# Designing a minibinder against a TfoX N-terminal domain

Our target is a bacterial TfoX N-terminal domain-containing protein.

Target sequence: MADFEILFNSITNKLSSENENVEAGKMMSSPGITYKGKVFSFYYNDKMVFRLGREFDIEKTGVSEFELLNPFKNKPPMKDWFVVSGMYQSKWEMLALQALNKMQIKLDASK

Starting minibinder: MIKLTREQEFIVEMVVDYMMMLNRENGYTEEEIVPALKEVVKEMVENGFFSKKVAEELLEVLIEEALKAYREEKAKQ

Folding the sequences together gives this model.
Amino acid sequence: MADFEILFNSITNKLSSENENVEAGKMMSSPGITYKGKVFSFYYNDKMVFRLGREFDIEKTGVSEFELLNPFKNKPPMKDWFVVSGMYQSKWEMLALQALNKMQIKLDASK
Amino acid sequence: MIKLTREQEFIVEMVVDYMMMLNRENGYTEEEIVPALKEVVKEMVENGFFSKKVAEELLEVLIEEALKAYREEKAKQ
């Protein structure tokens, strides 16, 4: 059995050790990764979720199956959050770095 | 008011951002914000995204922040 949470934790440790202001956090009882206290990725139910922004073209990364985070039946999804299953676990670190880069730009350029 | 944990602050941010996305798509009036927010929160609880207890603890803050965000966006247009 693949243990996707162990992989998520490994990614969290690597990102926090290599990047300033990146720390492990929590997201609704799920482990998450933060930059300056803001969550940009989290682990949920054998999936990893990334705040990549609604204009991100995830298919160009080689991920052909994904969902947008959607806690609703009759409303549009949260278009800036991408859900990627453990099937694409080899892409998780790269996607986390993309989400981190976007959060860095957002928060470091805040005006 | 009870000081929010970092997890609670993130939930508030996520829901408020979602409400502003809906507002941009639907053109809410100020009076429509609170009913629409309550419907969003109710559905998130029903689908297990967070608990009813969390929703009850955060509802007042969610209302305050959603109205604040709405007014700020409207003022910039």

Every structure and binding change here comes from a prediction model's assessment of each variant, and none is measured.

## M21N, E43Y and F49N

Under M21N, E43Y and F49N, the binder's predicted affinity drops sharply. In the starting design, Met21 rests on the target's Pro76 and Lys79, Glu43 pairs with its Lys75, and Phe49 covers its Met28, Leu69 and Pro71. The variant cannot be placed reliably, but giving up hydrophobic cover and a salt bridge together is a plausible cause.

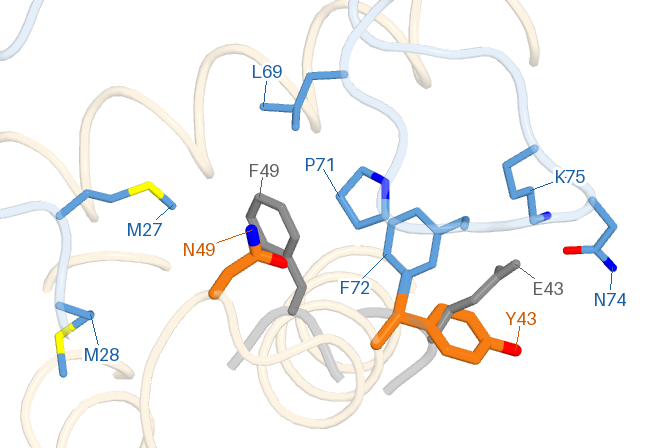
E43Y and F49N near the target's Met28, Pro71 and Lys75, with old side chains gray, new ones orange and target residues blue. Throughout, dashed lines are the polar contacts of just the one model drawn; the text goes by what most predictions agree on, which may be fewer bonds.

## M14R and E25V

When M14R and E25V are introduced, the modelled complex is far weaker. Binder Met14 sits among the target's Met27, Met78 and Trp81, an oily pocket likely to resist arginine's charge. Valine, meanwhile, cannot keep Glu25's salt bridge to target Lys79. No dependable binding geometry emerges.

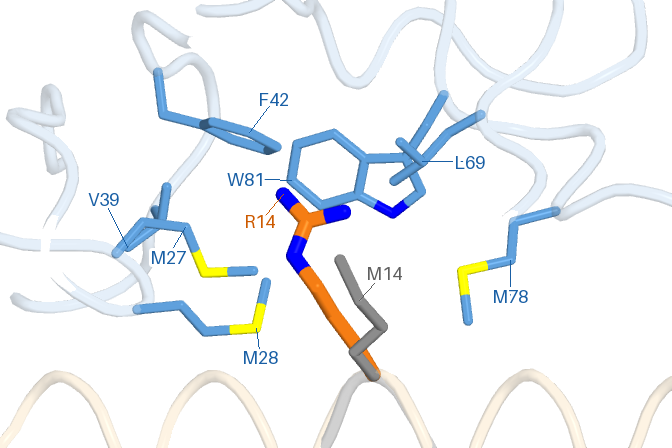
M14R among the target's Met27, Met78 and Trp81, with the variant laid onto the earlier design's pose.

## E13T and F50P

We make the swaps E13T and F50P, and predicted binding declines. Threonine lacks the charge that links Glu13 to the target's Lys38 and Arg51, while proline constrains the loop where Phe50 meets target Met28. Either could matter, and the variant's placement is uncertain.

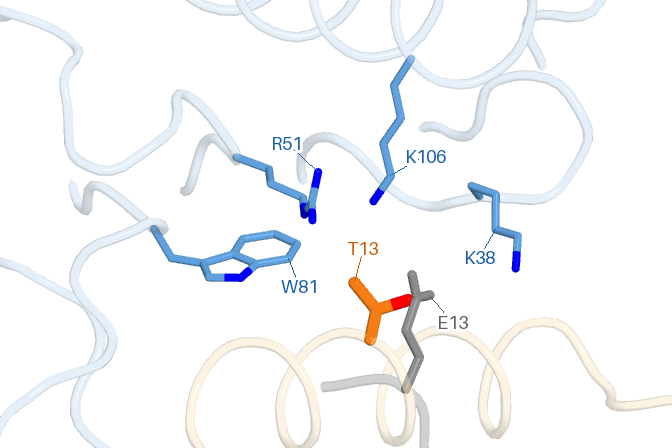
E13T beside the target's Lys38 and Arg51.

## F10N, E43Q and N47K

Under F10N, E43Q and N47K, predicted affinity climbs steeply. In the binder's first helix, Phe10 lay against the target's Met27, Val39 and Trp81. Asn10 gives up Trp81 but hydrogen-bonds to the backbone of target Gly37 and Val39, something a phenyl ring cannot do. Binder Arg6 also gains a salt bridge to target Glu23.

In the second helix, Gln43 trades the salt bridge to target Lys75 for simple contact, while still hydrogen-bonding to Lys73 and Asn74 in the same loop. Lys47 touches target Pro71 without Asn47's backbone hydrogen bond. The new bonds at position 10 are an attractive explanation, but the swaps arrive together, so none can claim the credit. This variant becomes the running best, and we carry all three forward.

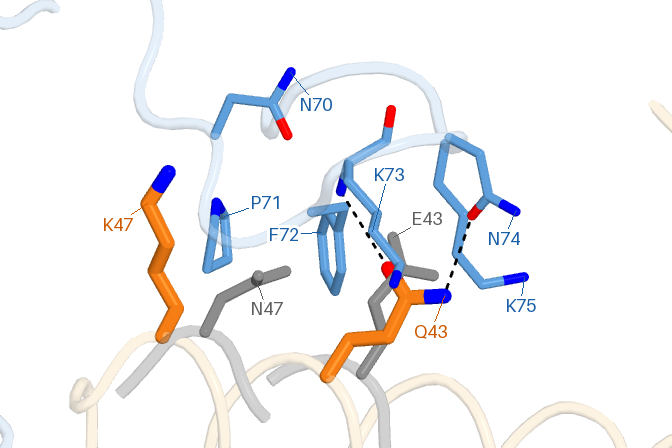
E43Q and N47K along the target loop from Asn70 to Lys75.

## E13W and Q43D

When E13W and Q43D are introduced, the predicted complex is weaker. Binder Glu13 had salt bridges to the target's Lys38, Arg51 and Lys106; tryptophan merely leans on Lys38, Arg51 and Met103. Asp43 pairs with target Lys75 but loses glutamine's hydrogen bonds. That new pairing apparently does not cover the losses.

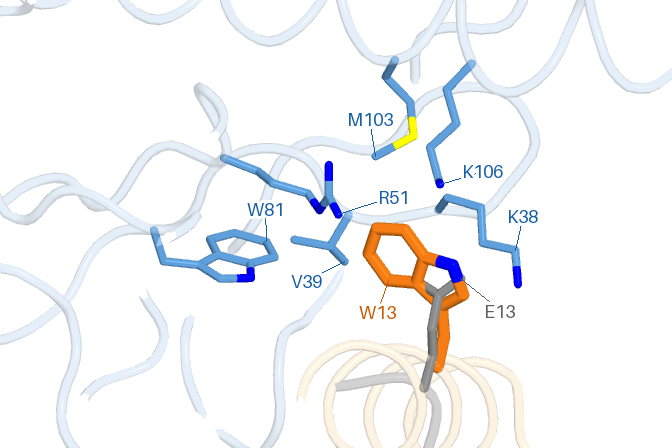
E13W near the target's Lys38, Arg51, Met103 and Lys106.

## E25G, Q43V and K47Y

Next come E25G, Q43V and K47Y, and the computed outcome is a large decline. Glycine removes the salt bridge to target Lys79 and may loosen the helix, and valine cannot reproduce Gln43's side-chain hydrogen bonds. With no trustworthy model of the complex, we cannot tell how Tyr47 suits target Pro71.

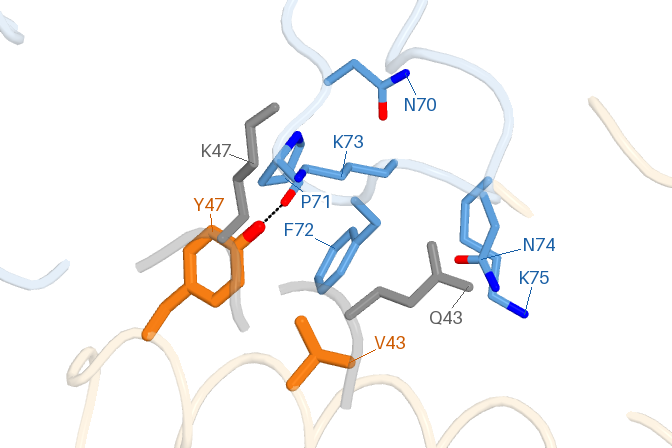
Q43V and K47Y beside the target's Pro71, Lys73, Asn74 and Lys75.

## E7K and V40E

Under E7K and V40E, expected affinity falls a long way. Binder position 7 moves from the target's Lys26 and Ser29 to its Met28. Glu40 keeps valine's neighbors, target Phe72 and Lys75, and adds a salt bridge to the lysine. Elsewhere, Glu13 loses target Lys38 and Gln43 loses its bond to target Asn74. A charge against Phe72's ring may cost more than the bridge returns.

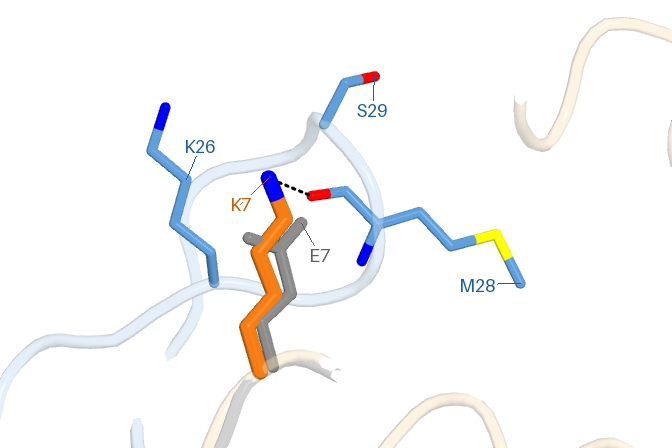
E7K near the target's Lys26, Met28 and Ser29.

## D17S, L22I and Q43N

When D17S, L22I and Q43N are introduced, the modelled complex is much weaker. Ser17 only grazes target Arg51, where aspartate made a salt bridge, and Ile22 mostly lets go of target Pro76. Asn43 touches target Phe72 but loses glutamine's hydrogen bonds, perhaps because it is a carbon shorter. Even conservative swaps can leave a partner out of reach.

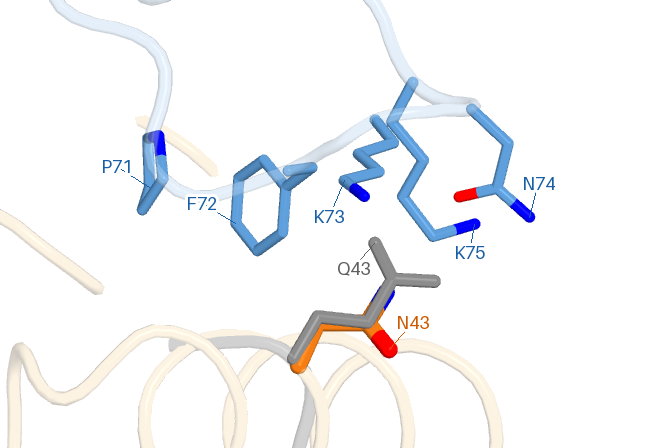
Q43N beside the target's Phe72, Lys73 and Asn74.

## Y18Q, M21F and L22R

We change the binder by Y18Q, M21F and L22R, and predicted binding suffers badly. Tyr18 lies against the target's Phe72 and Met78 and hydrogen-bonds to the backbone of its Pro76, a residue that Met21 and Leu22 also touch. Reshaping this whole cluster probably spoils the fit, though the prediction settles on no clear arrangement.

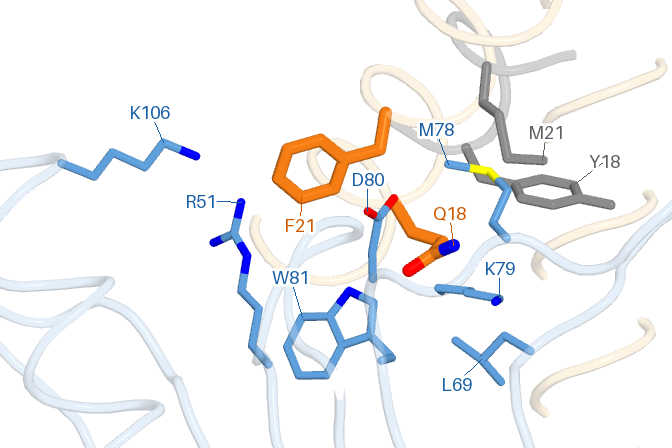
Y18Q and M21F near the target's Met78, Lys79 and Asp80.

## I11A and M14F

Under I11A and M14F, predicted affinity moves far downward. Ala11 still touches target Met28, and Phe14 keeps methionine's partners while adding target Leu69, so the local contacts do not explain the result. Farther away, Glu13 loses target Lys106, and Gln43 loses the target's Asn74 and Lys75. Perhaps the altered shapes change how the helices seat.

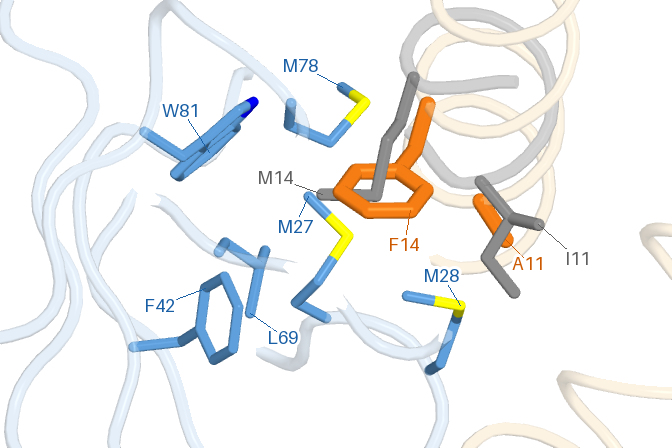
M14F and I11A near the target's Met27, Met28, Leu69 and Trp81.

## Q43L and M44R

When Q43L and M44R are introduced, the computed complex is weaker. Leu43 makes no lasting contact where glutamine hydrogen-bonded to the target loop. Met44 nestled against the target's Pro71, Phe72 and Met78, whereas Arg44 just brushes its Asn70 and Pro71. The binder shifts position, suggesting that these residues help anchor the second helix.

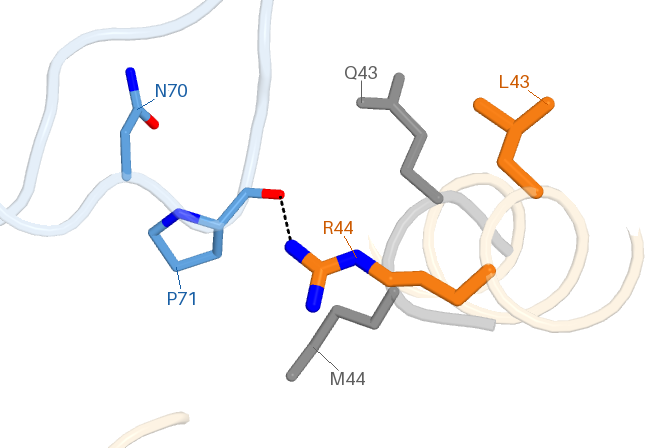
M44R and Q43L near the target's Asn70 and Pro71, with the old binder laid onto the new pose.

## I11Y, M21I and V40E

Now we try I11Y, M21I and V40E, and the predicted outcome is a steep decline. Tyr11 stays on target Met28, but Ile21 leaves the target's Pro76 and Lys79. Glu40 meets target Pro71 and Phe72, this time without a salt bridge. Glu13 also loses target Arg51, and Gln43 loses its hydrogen bonds. Again, a charge beside Phe72 accompanies a disturbed polar network.

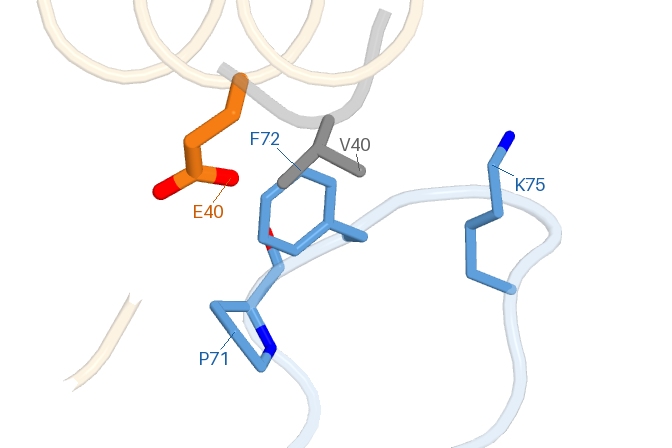
V40E near the target's Pro71, Phe72 and Lys75.

## E7L, E13Q and Y18H

Under E7L, E13Q and Y18H, modelled affinity drops heavily, and the binder finds no convincing position. Leucine cannot make Glu7's side-chain hydrogen bond to target Ser29. Gln13 keeps glutamate's shape without its charge, and His18 offers the target's Phe72 and Met78 a smaller, more polar ring. Any of these could contribute.

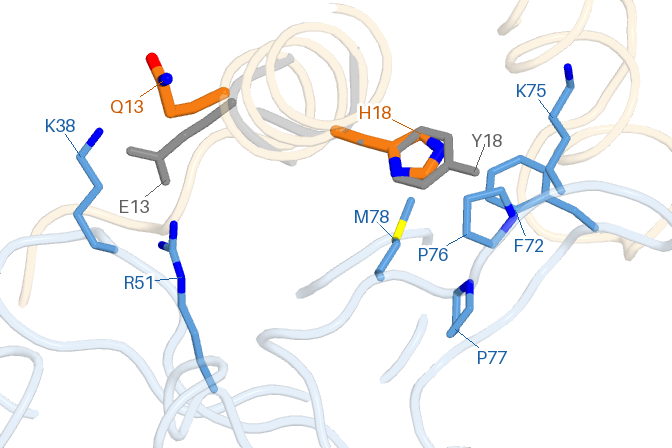
Y18H and E13Q near the target's Lys38, Arg51, Phe72 and Met78, with the variant laid onto the earlier design's pose.

## N10F, E13L and E25K

When N10F, E13L and E25K are introduced, the predicted complex is far weaker and its geometry unresolved. Restoring Phe10 forfeits asparagine's bonds to the target backbone. Leu13 brings no charge to the target's basic patch, and Lys25 would presumably repel target Lys79, which glutamate attracted.

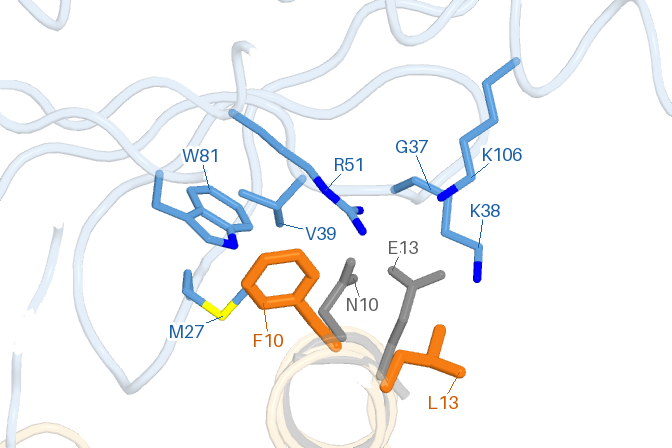
N10F and E13L near the target's Gly37, Val39 and Arg51, with the variant laid onto the earlier design's pose.

## N10F, E13D and V40P

With the swaps N10F, E13D and V40P, predicted binding deteriorates sharply. Phe10 again removes asparagine's hydrogen bonds. Asp13 keeps the charge with less reach, and proline may kink the helix where Val40 meets the target's Phe72 and Lys75. The binder's placement is too uncertain to separate these possibilities.

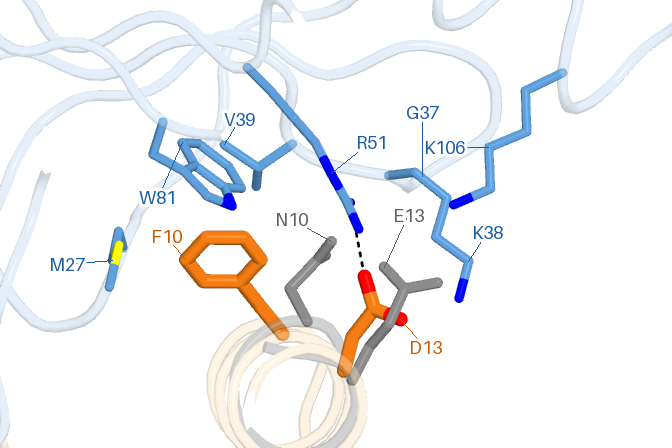
N10F and E13D near the target's Gly37, Lys38, Val39 and Arg51.

## F50L and V61A

Under F50L and V61A, predicted affinity moves upward. Leu50 keeps phenylalanine's contact with target Met28 using a smaller hydrophobic side chain. Position 61, in the binder's third helix, has no regular target contact before or after. Binder Met14 gains target Phe42, while Met44 loses target Met78. The binder may settle differently, but the contacts give no clear explanation. We keep both swaps in the new running best.

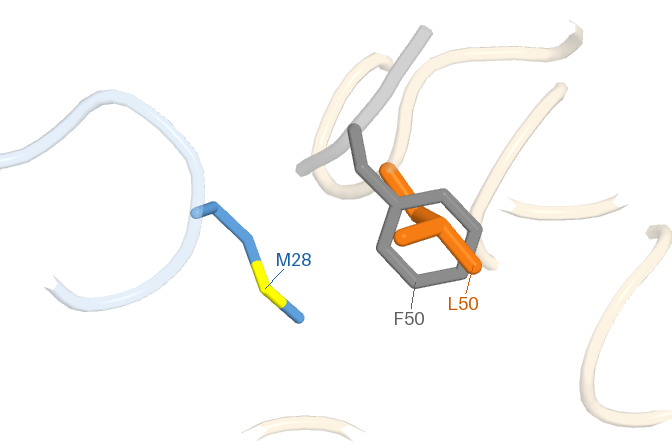
F50L beside the target's Met28.

## E13Y, Y18D and M21D

When E13Y, Y18D and M21D are introduced, the modelled complex is much weaker. Tyr13 touches target Lys38 but gives up the salt bridges to its Arg51 and Lys106. Asp18 pairs with target Lys75 while losing tyrosine's hold on target Pro76. Asp21 pairs with target Arg54 but sits near the like-charged Asp80. New salt bridges seem poor compensation for the contacts they replace.

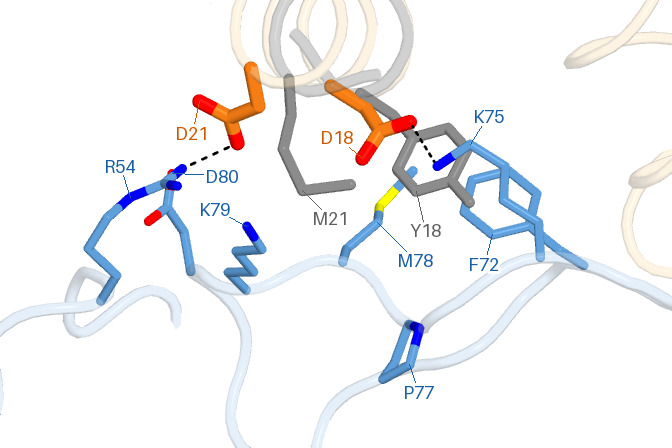
Y18D and M21D near the target's Arg54, Phe72, Lys75 and Asp80.

## K3P and A36E

We make the swaps K3P and A36E, and predicted binding is essentially unchanged. Position 3, in a binder loop, stays clear of the target. Glu36 forms a salt bridge to target Lys75 where alanine had no steady partner, but water may compete for such a peripheral pairing. We carry neither forward.

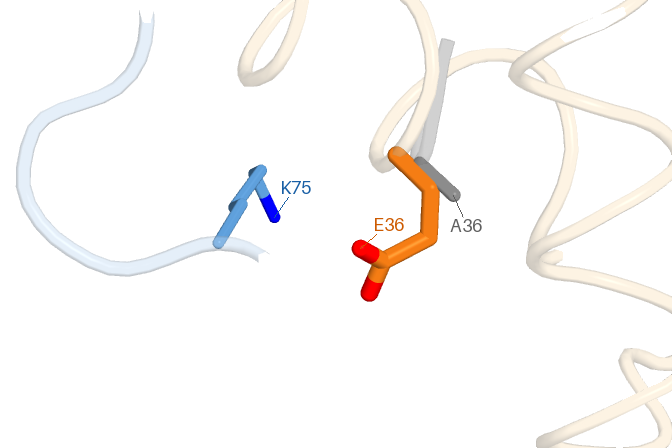
A36E beside the target's Lys75.

## What this target wants

The best design overall carries F10N, E43Q, N47K, F50L and V61A. It is predicted to bind far better than the start, with a confidently modelled interface.

Final sequence: MIKLTREQENIVEMVVDYMMMLNRENGYTEEEIVPALKEVVKQMVEKGFLSKKVAEELLEALIEEALKAYREEKAKQ

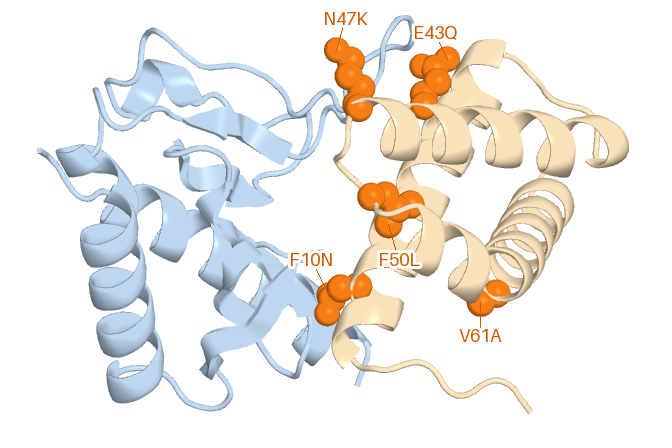
The final complex, with the target pale blue, the binder pale orange and side chains that differ from the start as orange spheres.

Since the swaps always come in groups, our lessons about single positions are inferences. The predictions favor a hydrophobic center: flexible Met14 against the target's Met27, Phe42, Met78 and Trp81, with Ile11, Phe49 and Leu50 around its Met28. Binder Tyr18, Met21, Leu22, Val40 and Met44 supply aromatic and aliphatic cover for the target loop running from Pro71 to Lys79.

Around that center, they favor polar side chains with suitable reach. Binder Asn10 bonds to the backbone of target Gly37 and Val39, and Gln43 to target Lys73 and Asn74, with Lys47 lying along the same loop. Acids suit binder positions 13, 17 and 25: Glu13 faces the target's Arg51 and Lys106, Asp17 its Arg51, and Glu25 its Lys79. Every variant that replaces Glu13 is predicted to bind less well, even the one with aspartate.

The predictions argue against charges at binder positions 14, 18, 21, 40 and 44, against stripping out those acids, and against shortening Gln43 or making it hydrophobic. Nor do they reward chasing target Lys75: none of the variants that add a salt bridge to it improves computed binding.